# Substitutions in a nanobody designed against holo-[acyl-carrier-protein] synthase

The target is bacterial holo-[acyl-carrier-protein] synthase: MVGVDLVEVGRIRDVASRFGDRFLKRVFTRRELEYCTGRRDPYPHLAARWAAKEAFVKALGAGFGRGIKWKDVELLPGGDRPYLVLSGRASELLGEGRAEVSISHTDSYAVAVVVIFPR

Starting nanobody, numbered sequentially along the chain: QVQLVESGGGLVQAGGSLRLSCAASGRTISGYIVGWFRQAPGKERESVAAIAVIFDLTHYADSVKGRFTISRDNSKNTVYLQMNSLKPEDTAVYYCAAEGLLSSSRLRRYAYWGQGTQVTVSS

Here is the predicted structure of the unmutated complex.
């Protein structure tokens, strides 16, 4: 099972400018925001987190309309590469499966790929 | 794509209330930012309110804060504008418009528009 998502960095910036921190706090966890706002430009990193969340729900063949919350899918920095932390409905639907993620971004775009391995 | 149809306009006395509806079809509204705009004769169209539907996050023009409320009903695929304490200067054609949230490959605001509904506030 695989999902992919491509996100325009400028789109994340535009929505954040119109709705403010309320938007960011609704979509991203505290840990995600702390990491991203520690970067010179947070928006490519926020876009990558958005893309990872979307890619995960696509890989499940689900959407956020199946009770999965945006914060249930968390992308954290790791030693070698970022990794997913799943909670709530996202964890329940994954069950005994395993999710792997890879991301990349430029100043303009972010992409995430998620592969789900069933048990 | 998404089609939008406004309703609920009419004539009302100053101080009165109206509720406008923006019914969407073709796509679920949850993937959109929906805005209300208005245009009085001889004036430029102006933004009134907006909602990021999936998040229930709202934004209002200063001229309507405290009097107007934008809201959603996802089960009816509809966005509402509750207009209270109406003033003659609120008289305009009101439009709803939509733009895709973050799944779009383009930075584009309000690509989809309804036909408008007239609101007239008499003194």

All structures and binding outcomes here come from computation rather than measurement.

## Round 1: Ile33Leu and Gly100Ser

The starting nanobody is the first template. Its CDR1 residue Ile33 rests against target Phe19, and Gly100 in CDR3 makes a backbone hydrogen bond to target Arg11. According to the prediction, the Ile33Leu/Gly100Ser variant binds worse than the template.

Both contacts survive, but binder Glu99 loses its salt bridge to target Arg18, and Leu107 its backbone hydrogen bond to target Glu8. These indirect losses may explain the drop, though neither substitution can be singled out.

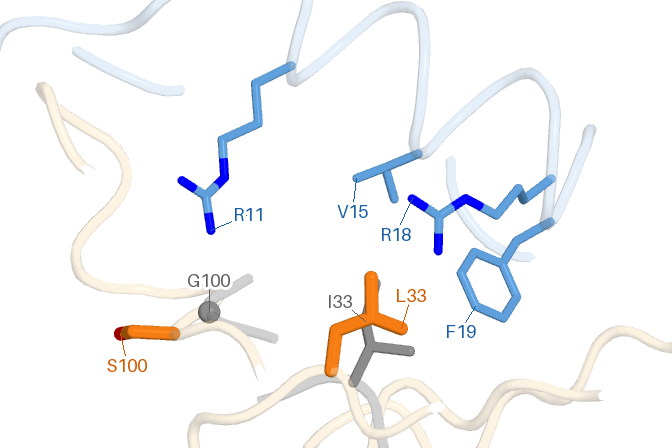
Ile33Leu and Gly100Ser near target Arg11, Val15, Arg18 and Phe19, with old side chains gray, new ones orange and target residues blue. Here and below, any dashes link polar atoms that lie close in one sampled model; the description keeps to bonds found in a majority of the models.

## Round 2: Glu99Asp

Glu99 in CDR3 forms salt bridges with target Arg11 and Arg18, while lying near the similarly charged Asp14. With Glu99Asp, the binder is expected to bind about as before, so the template stays.

The shorter acid reaches only Arg11, and the binder shifts. Losing the Arg18 bridge is perhaps offset by escaping repulsion from Asp14.

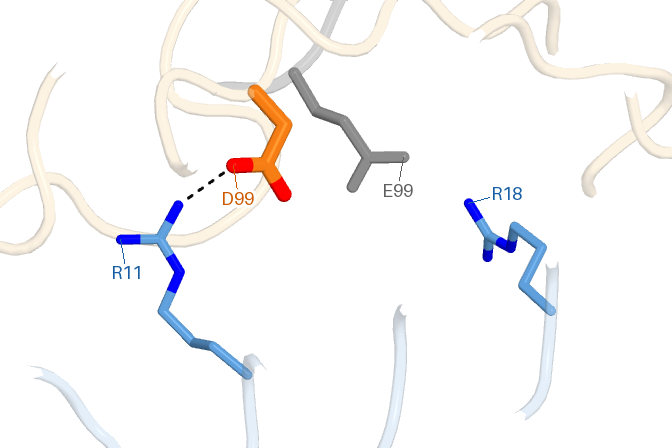
Glu99Asp with target Arg11 and Arg18.

## Round 3: Phe55Gln

Phe55 in CDR2 nestles among target Phe23, Arg26, Val27, Trp50 and Trp70, with a backbone hydrogen bond to Arg26. The predicted outcome of Phe55Gln is a large loss of binding.

Glutamine keeps only the hydrogen bond and the Phe23 contact. A flexible polar amide is likely a poor replacement for a phenyl ring in this largely aromatic pocket.

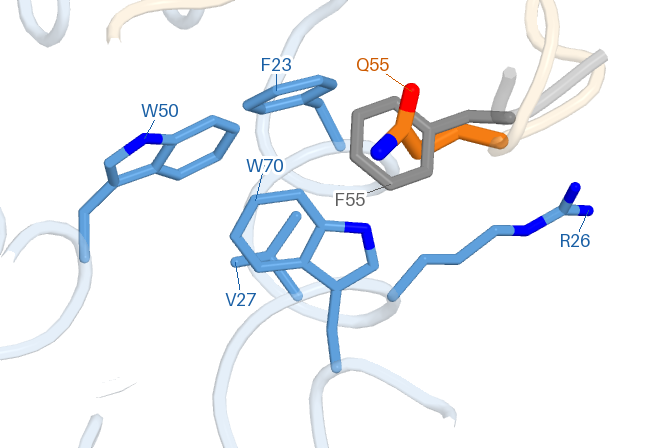
Phe55Gln with target Phe23, Arg26, Val27, Trp50 and Trp70.

## Round 4: Ala52Ile

Ala52 in CDR2 touches target Phe19. In the model, the Ala52Ile variant performs better against the target and becomes the template.

Isoleucine reaches Phe23 as well as Phe19, and binder Ile33 picks up target Val15. The larger side chain probably fills spare hydrophobic space, outweighing the contacts that binder Leu107 loses in this model.

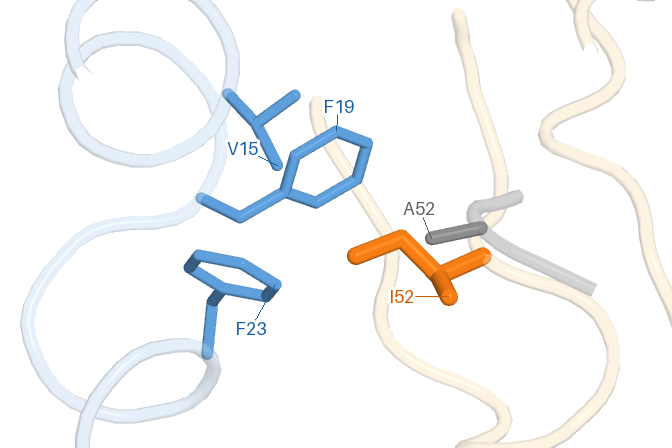
Ala52Ile with target Val15, Phe19 and Phe23.

## Round 5: Phe55Arg and Arg109Lys

In this template, Phe55 lies against target Arg26, Val27 and Trp70. Arg109 in CDR3 forms a salt bridge with target Asp14 and leans on Arg18. The Phe55Arg/Arg109Lys variant is expected to bind far more weakly than the template.

No reliable complex emerges. A positive charge in the hydrophobic pocket beside Arg26 is a plausible cause, but the lysine may contribute too.

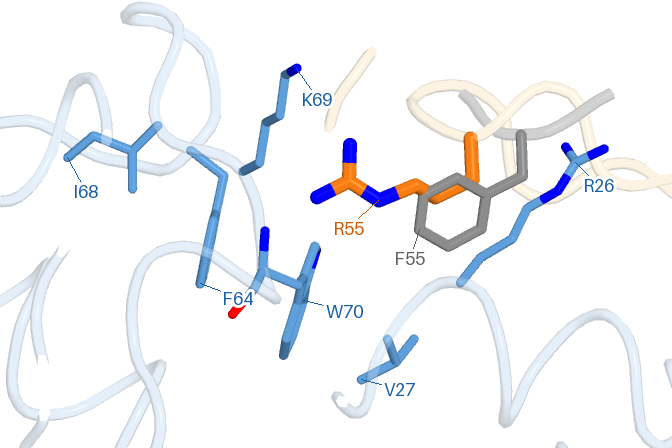
Phe55Arg with target Arg26, Val27, Phe64, Ile68, Lys69 and Trp70.

## Round 6: Leu57Asp

Leu57 in CDR2 sits against target Arg22 and Phe23. Leu57Asp is predicted to impair binding severely.

The model cannot place this variant with confidence. An acid might seem a good partner for Arg22, but the position appears to need a nonpolar group covering Phe23 and the arginine's hydrocarbon stem.

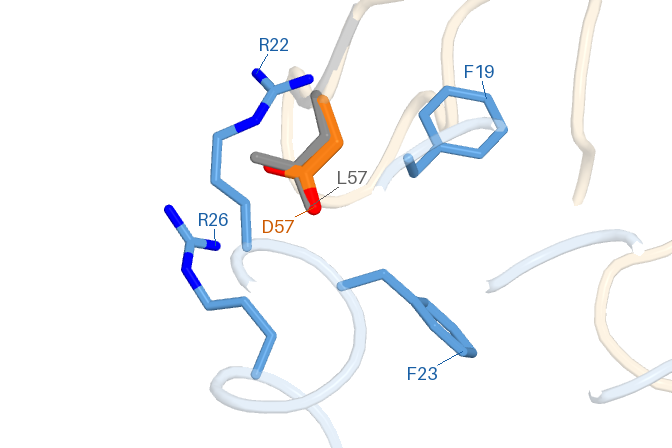
Leu57Asp, overlaid on the template's pose, with target Phe19, Arg22, Phe23 and Arg26.

## Round 7: Ile52Leu

Ile52 contacts target Phe19 and Phe23. According to the prediction, Ile52Leu binds much like the template, which keeps its isoleucine.

Leucine reaches both rings, although binder His59 slips off Phe19. Hydrophobic volume seems to matter more here than where the side chain branches.

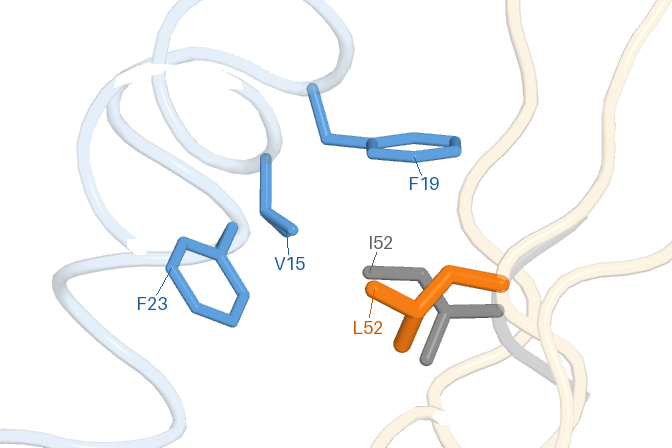
Ile52Leu with target Val15, Phe19 and Phe23.

## Round 8: Gly100Asp and Ser105Ala

Gly100 has its backbone hydrogen bond to target Arg11, while Ser105, also in CDR3, only brushes target Asp5 and Leu6. With Gly100Asp and Ser105Ala, the binder is predicted to bind more avidly, and both enter the template.

Asp100 merely grazes Arg11, Ala105 makes no lasting contact, and binder Leu57 gains target Arg26. These contacts do little to explain the gain. Negative charge near Arg11 could help, but the two effects cannot be separated.

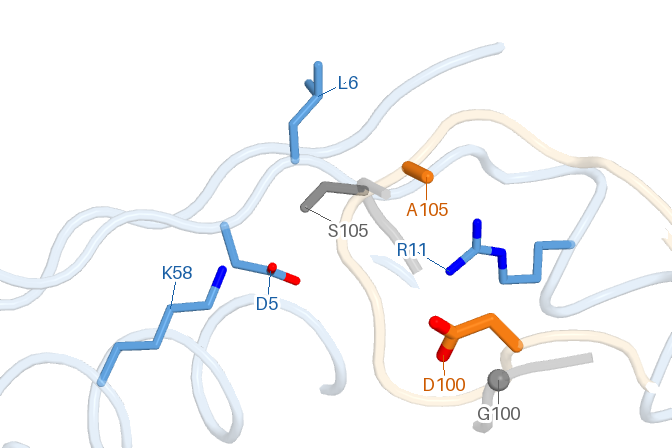
Ser105Ala and Gly100Asp with target Asp5, Leu6, Arg11 and Lys58.

## Round 9: Phe55Val and Asp56Ser

Phe55 contacts target Phe23, Arg26, Val27 and Trp70, whereas its neighbor Asp56 has no consistent partner. The computed outcome of Phe55Val with Asp56Ser is a loss of binding.

Valine retains Arg26 and Trp70 but misses Phe23 and Val27, and Ser56 only skims Arg26. Valine may be too small for the pocket, though the serine's share is unknown.

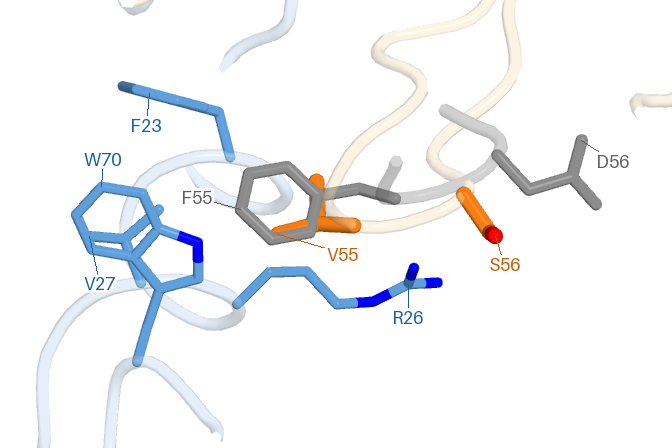
Phe55Val and Asp56Ser with target Phe23, Arg26, Val27 and Trp70.

## Round 10: Ala50Tyr and Leu107Arg

Ala50 in CDR2 lightly touches target Phe19. Leu107 in CDR3 lies against target Gly10 and Arg11 in this template, with a backbone hydrogen bond to Glu8. Against the target, the Ala50Tyr/Leu107Arg variant is predicted to perform far worse than the template.

Its binding mode is unresolved. Tyrosine could crowd Phe19, arginine could repel Arg11, or both.

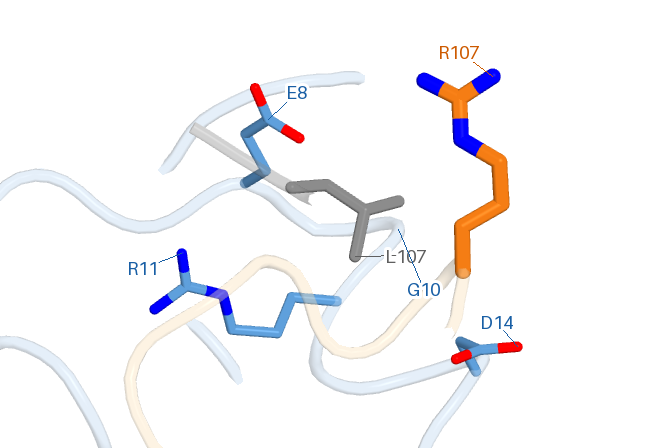
Leu107Arg, overlaid on the template's pose, with target Glu8, Gly10, Arg11 and Asp14.

## Round 11: Leu101Thr

Leu101 in CDR3 rests against target Trp50. The Leu101Thr variant is expected to show weaker binding than the template.

Threonine only grazes Trp50 and Arg11, and binder Ile52 loses target Phe23. A shorter, more polar side chain likely leaves the tryptophan poorly covered and loosens nearby packing.

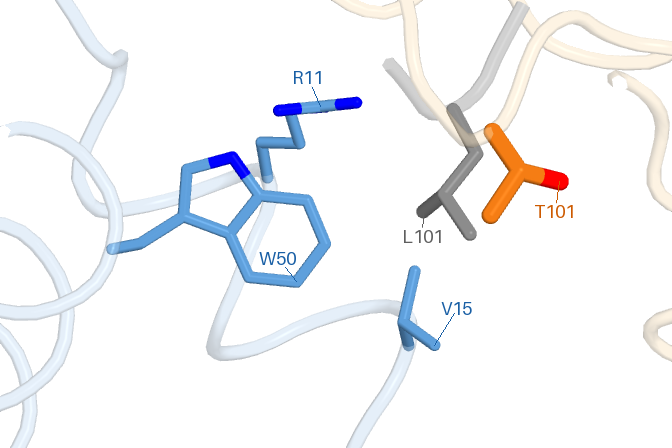
Leu101Thr with target Arg11, Val15 and Trp50.

## Round 12: Leu57Val and Asp100Trp

Leu57 contacts target Arg22, Phe23 and Arg26, and Asp100 is at the edge of target Arg11. Together, Leu57Val and Asp100Trp make no real difference to predicted binding, and neither is kept.

Val57 trades Arg26 for Phe19, Trp100 makes a backbone hydrogen bond to Arg11, and binder Phe55 reaches target Trp50. Both substitutions may be neutral, or their effects may cancel.

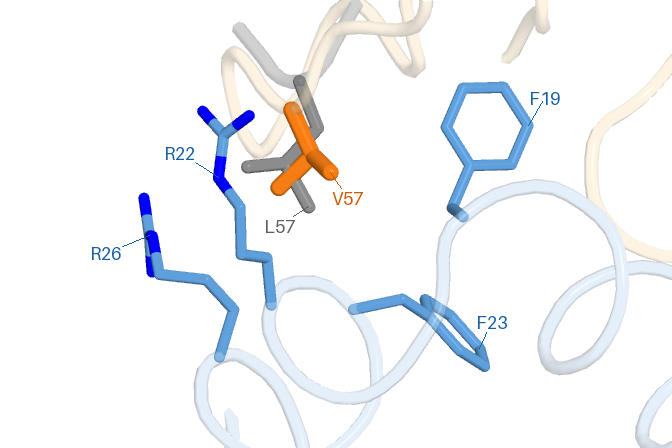
Leu57Val with target Phe19, Arg22, Phe23 and Arg26.

## Round 13: Leu57Lys and Leu107Val

Leu57 again starts against target Arg22, Phe23 and Arg26, and Leu107 against target Glu8, Gly10 and Arg11. According to the prediction, the Leu57Lys/Leu107Val variant binds far worse than the template.

No dependable pose is found. Lysine would put a positive charge between target arginines, and the Leu57Asp result also suggests that charge is unwelcome here. Still, the valine's effect is not isolated.

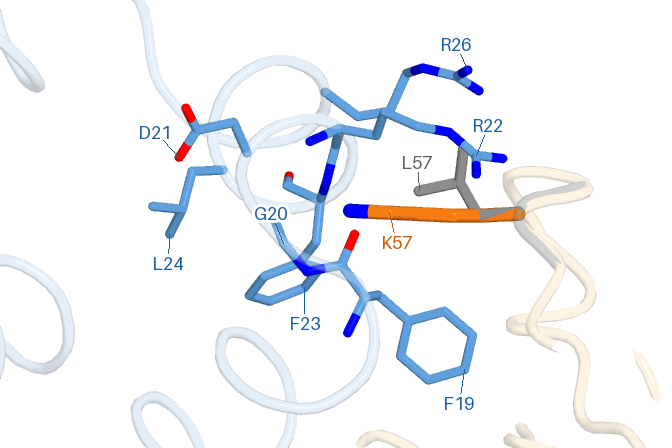
Leu57Lys, overlaid on the template's pose, with target Phe19, Arg22, Phe23, Arg26 and their neighbors.

## Round 14: Ile54Thr and Ser103Phe

Ile54 in CDR2 brushes target Phe64 and Trp70, while Ser103 in CDR3 brushes target Arg11. With Ile54Thr and Ser103Phe, the binder is predicted to bind less avidly.

Phe103 settles against target Arg11, Ile12, Val15 and Trp50 and forms a main-chain hydrogen bond with Glu8. However, binder Leu102 loses target Trp50 and Trp70, and Thr54 has no stable contact. The new ring may simply displace useful packing, although the threonine could also be responsible.

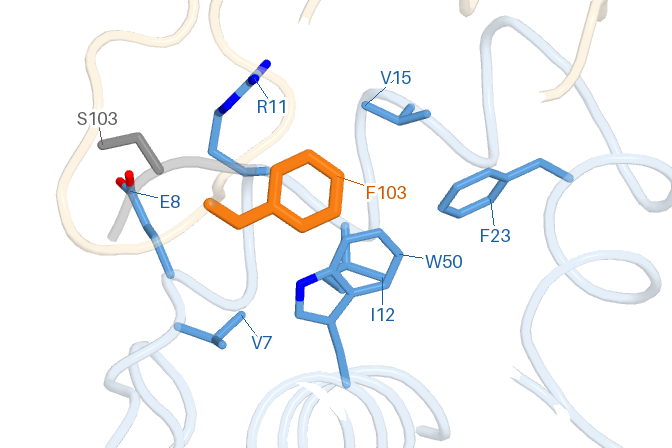
Ser103Phe, with the old binder overlaid on the new pose, near target Glu8, Arg11, Ile12, Val15 and Trp50.

## Round 15: Ile33Tyr and Phe55Tyr

Ile33 touches target Val15 and Phe19, and Phe55 occupies the pocket lined by target Phe23, Arg26, Val27 and Trp70. The expected outcome of Ile33Tyr with Phe55Tyr is a large loss of binding.

The binder moves. Tyr33 keeps Phe19 and hydrogen-bonds to target Arg18, which loses its salt bridge to binder Glu99, while Tyr55 retains only Arg26. The pocket may not accommodate a hydroxyl, or the bulk at position 33 may push the binder aside.

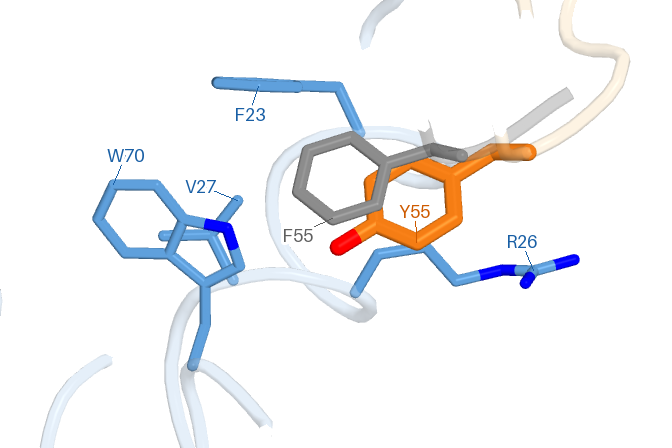
Phe55Tyr with target Phe23, Arg26, Val27 and Trp70.

## Round 16: Leu57Val and Leu107Pro

Leu57 lies against target Arg22, Phe23 and Arg26. Leu107 contacts target Gly10 and Arg11, with its backbone hydrogen bond to Glu8. In the model, the Leu57Val/Leu107Pro variant performs better against the target and becomes the template.

Val57 keeps leucine's partners and adds Phe19, binder Phe55 gains target Trp50, and Pro107 only skims Arg11. Valine may let CDR2 sit more snugly, and proline may stiffen CDR3. Leu57Val gave no predicted gain alongside Asp100Trp, so the credit stays with the pair.

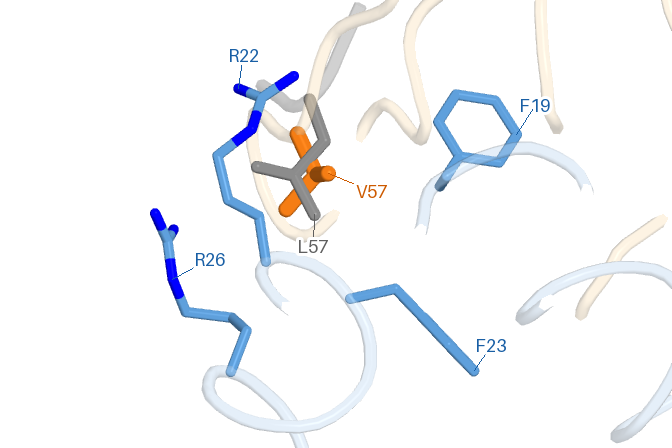
Leu57Val with target Phe19, Arg22, Phe23 and Arg26.

## Round 17: Ile52Phe and Arg109Ser

Ile52 contacts target Phe19 and Phe23, while Arg109 forms its salt bridge with target Asp14 and leans on Arg18. The Ile52Phe/Arg109Ser variant is expected to bind far more weakly than the template.

Phe52 additionally reaches target Val15 and Trp50, but Ser109 makes no lasting contact. Binder Ile33 loses Val15, and Thr58 loses its backbone hydrogen bond to target Arg22. The missing salt bridge, an oversized ring or both could account for the decline.

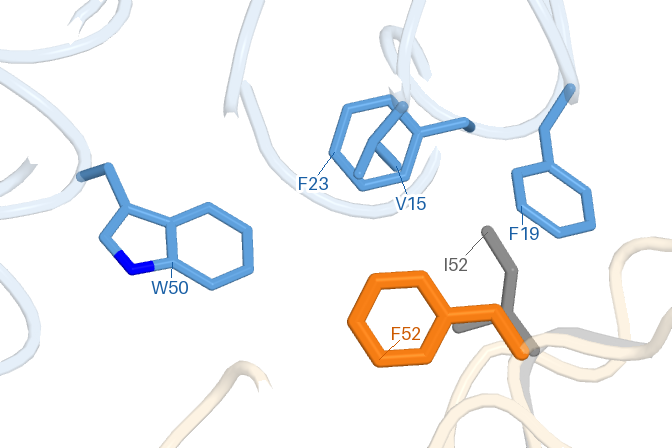
Ile52Phe with target Val15, Phe19, Phe23 and Trp50.

## The final design and what the target wants

The best design is the round 16 template, carrying Ala52Ile, Leu57Val, Gly100Asp, Ser105Ala and Leu107Pro. It is predicted to bind far better than the starting nanobody, with a confidently modelled interface.

Final sequence: QVQLVESGGGLVQAGGSLRLSCAASGRTISGYIVGWFRQAPGKERESVAAIIVIFDVTHYADSVKGRFTISRDNSKNTVYLQMNSLKPEDTAVYYCAAEDLLSSARPRRYAYWGQGTQVTVSS

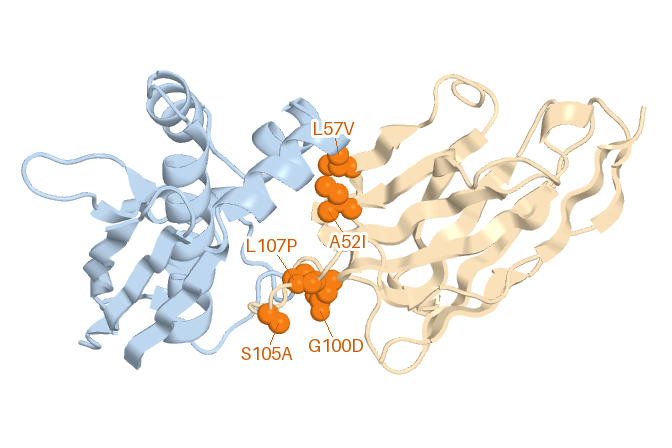
The final complex, with the target pale blue, the binder pale orange and side chains that differ from the start as orange spheres.

The predictions favor close-fitting nonpolar side chains over the target's hydrophobic patch. Phenylalanine is preferred at binder position 55, among target Phe23, Val27, Trp50 and Trp70. Position 52 suits isoleucine or leucine against Phe19 and Phe23, and position 57 suits valine or leucine despite the arginines beside it. Binder Leu101 and Leu102 cover the target's tryptophans, while Ile33 covers Val15 and Phe19.

Along the charged part of the site, the favored design pairs binder Glu99 with target Arg11 and Arg18, though aspartate serves about as well. It also pairs binder Arg109 with target Asp14 and binder Arg106 with target Glu8, but neither arginine is tested alone. Likewise, Asp100, Ala105 and Pro107 are supported only as parts of double substitutions.

The predictions argue against polar or charged side chains at positions 55, 57 and 101. Every variant adding an aromatic ring at 33, 50, 52 or 103 also fares worse, always with a second substitution present. Extra contacts seem worth having only when the existing hydrophobic packing and salt bridges largely survive.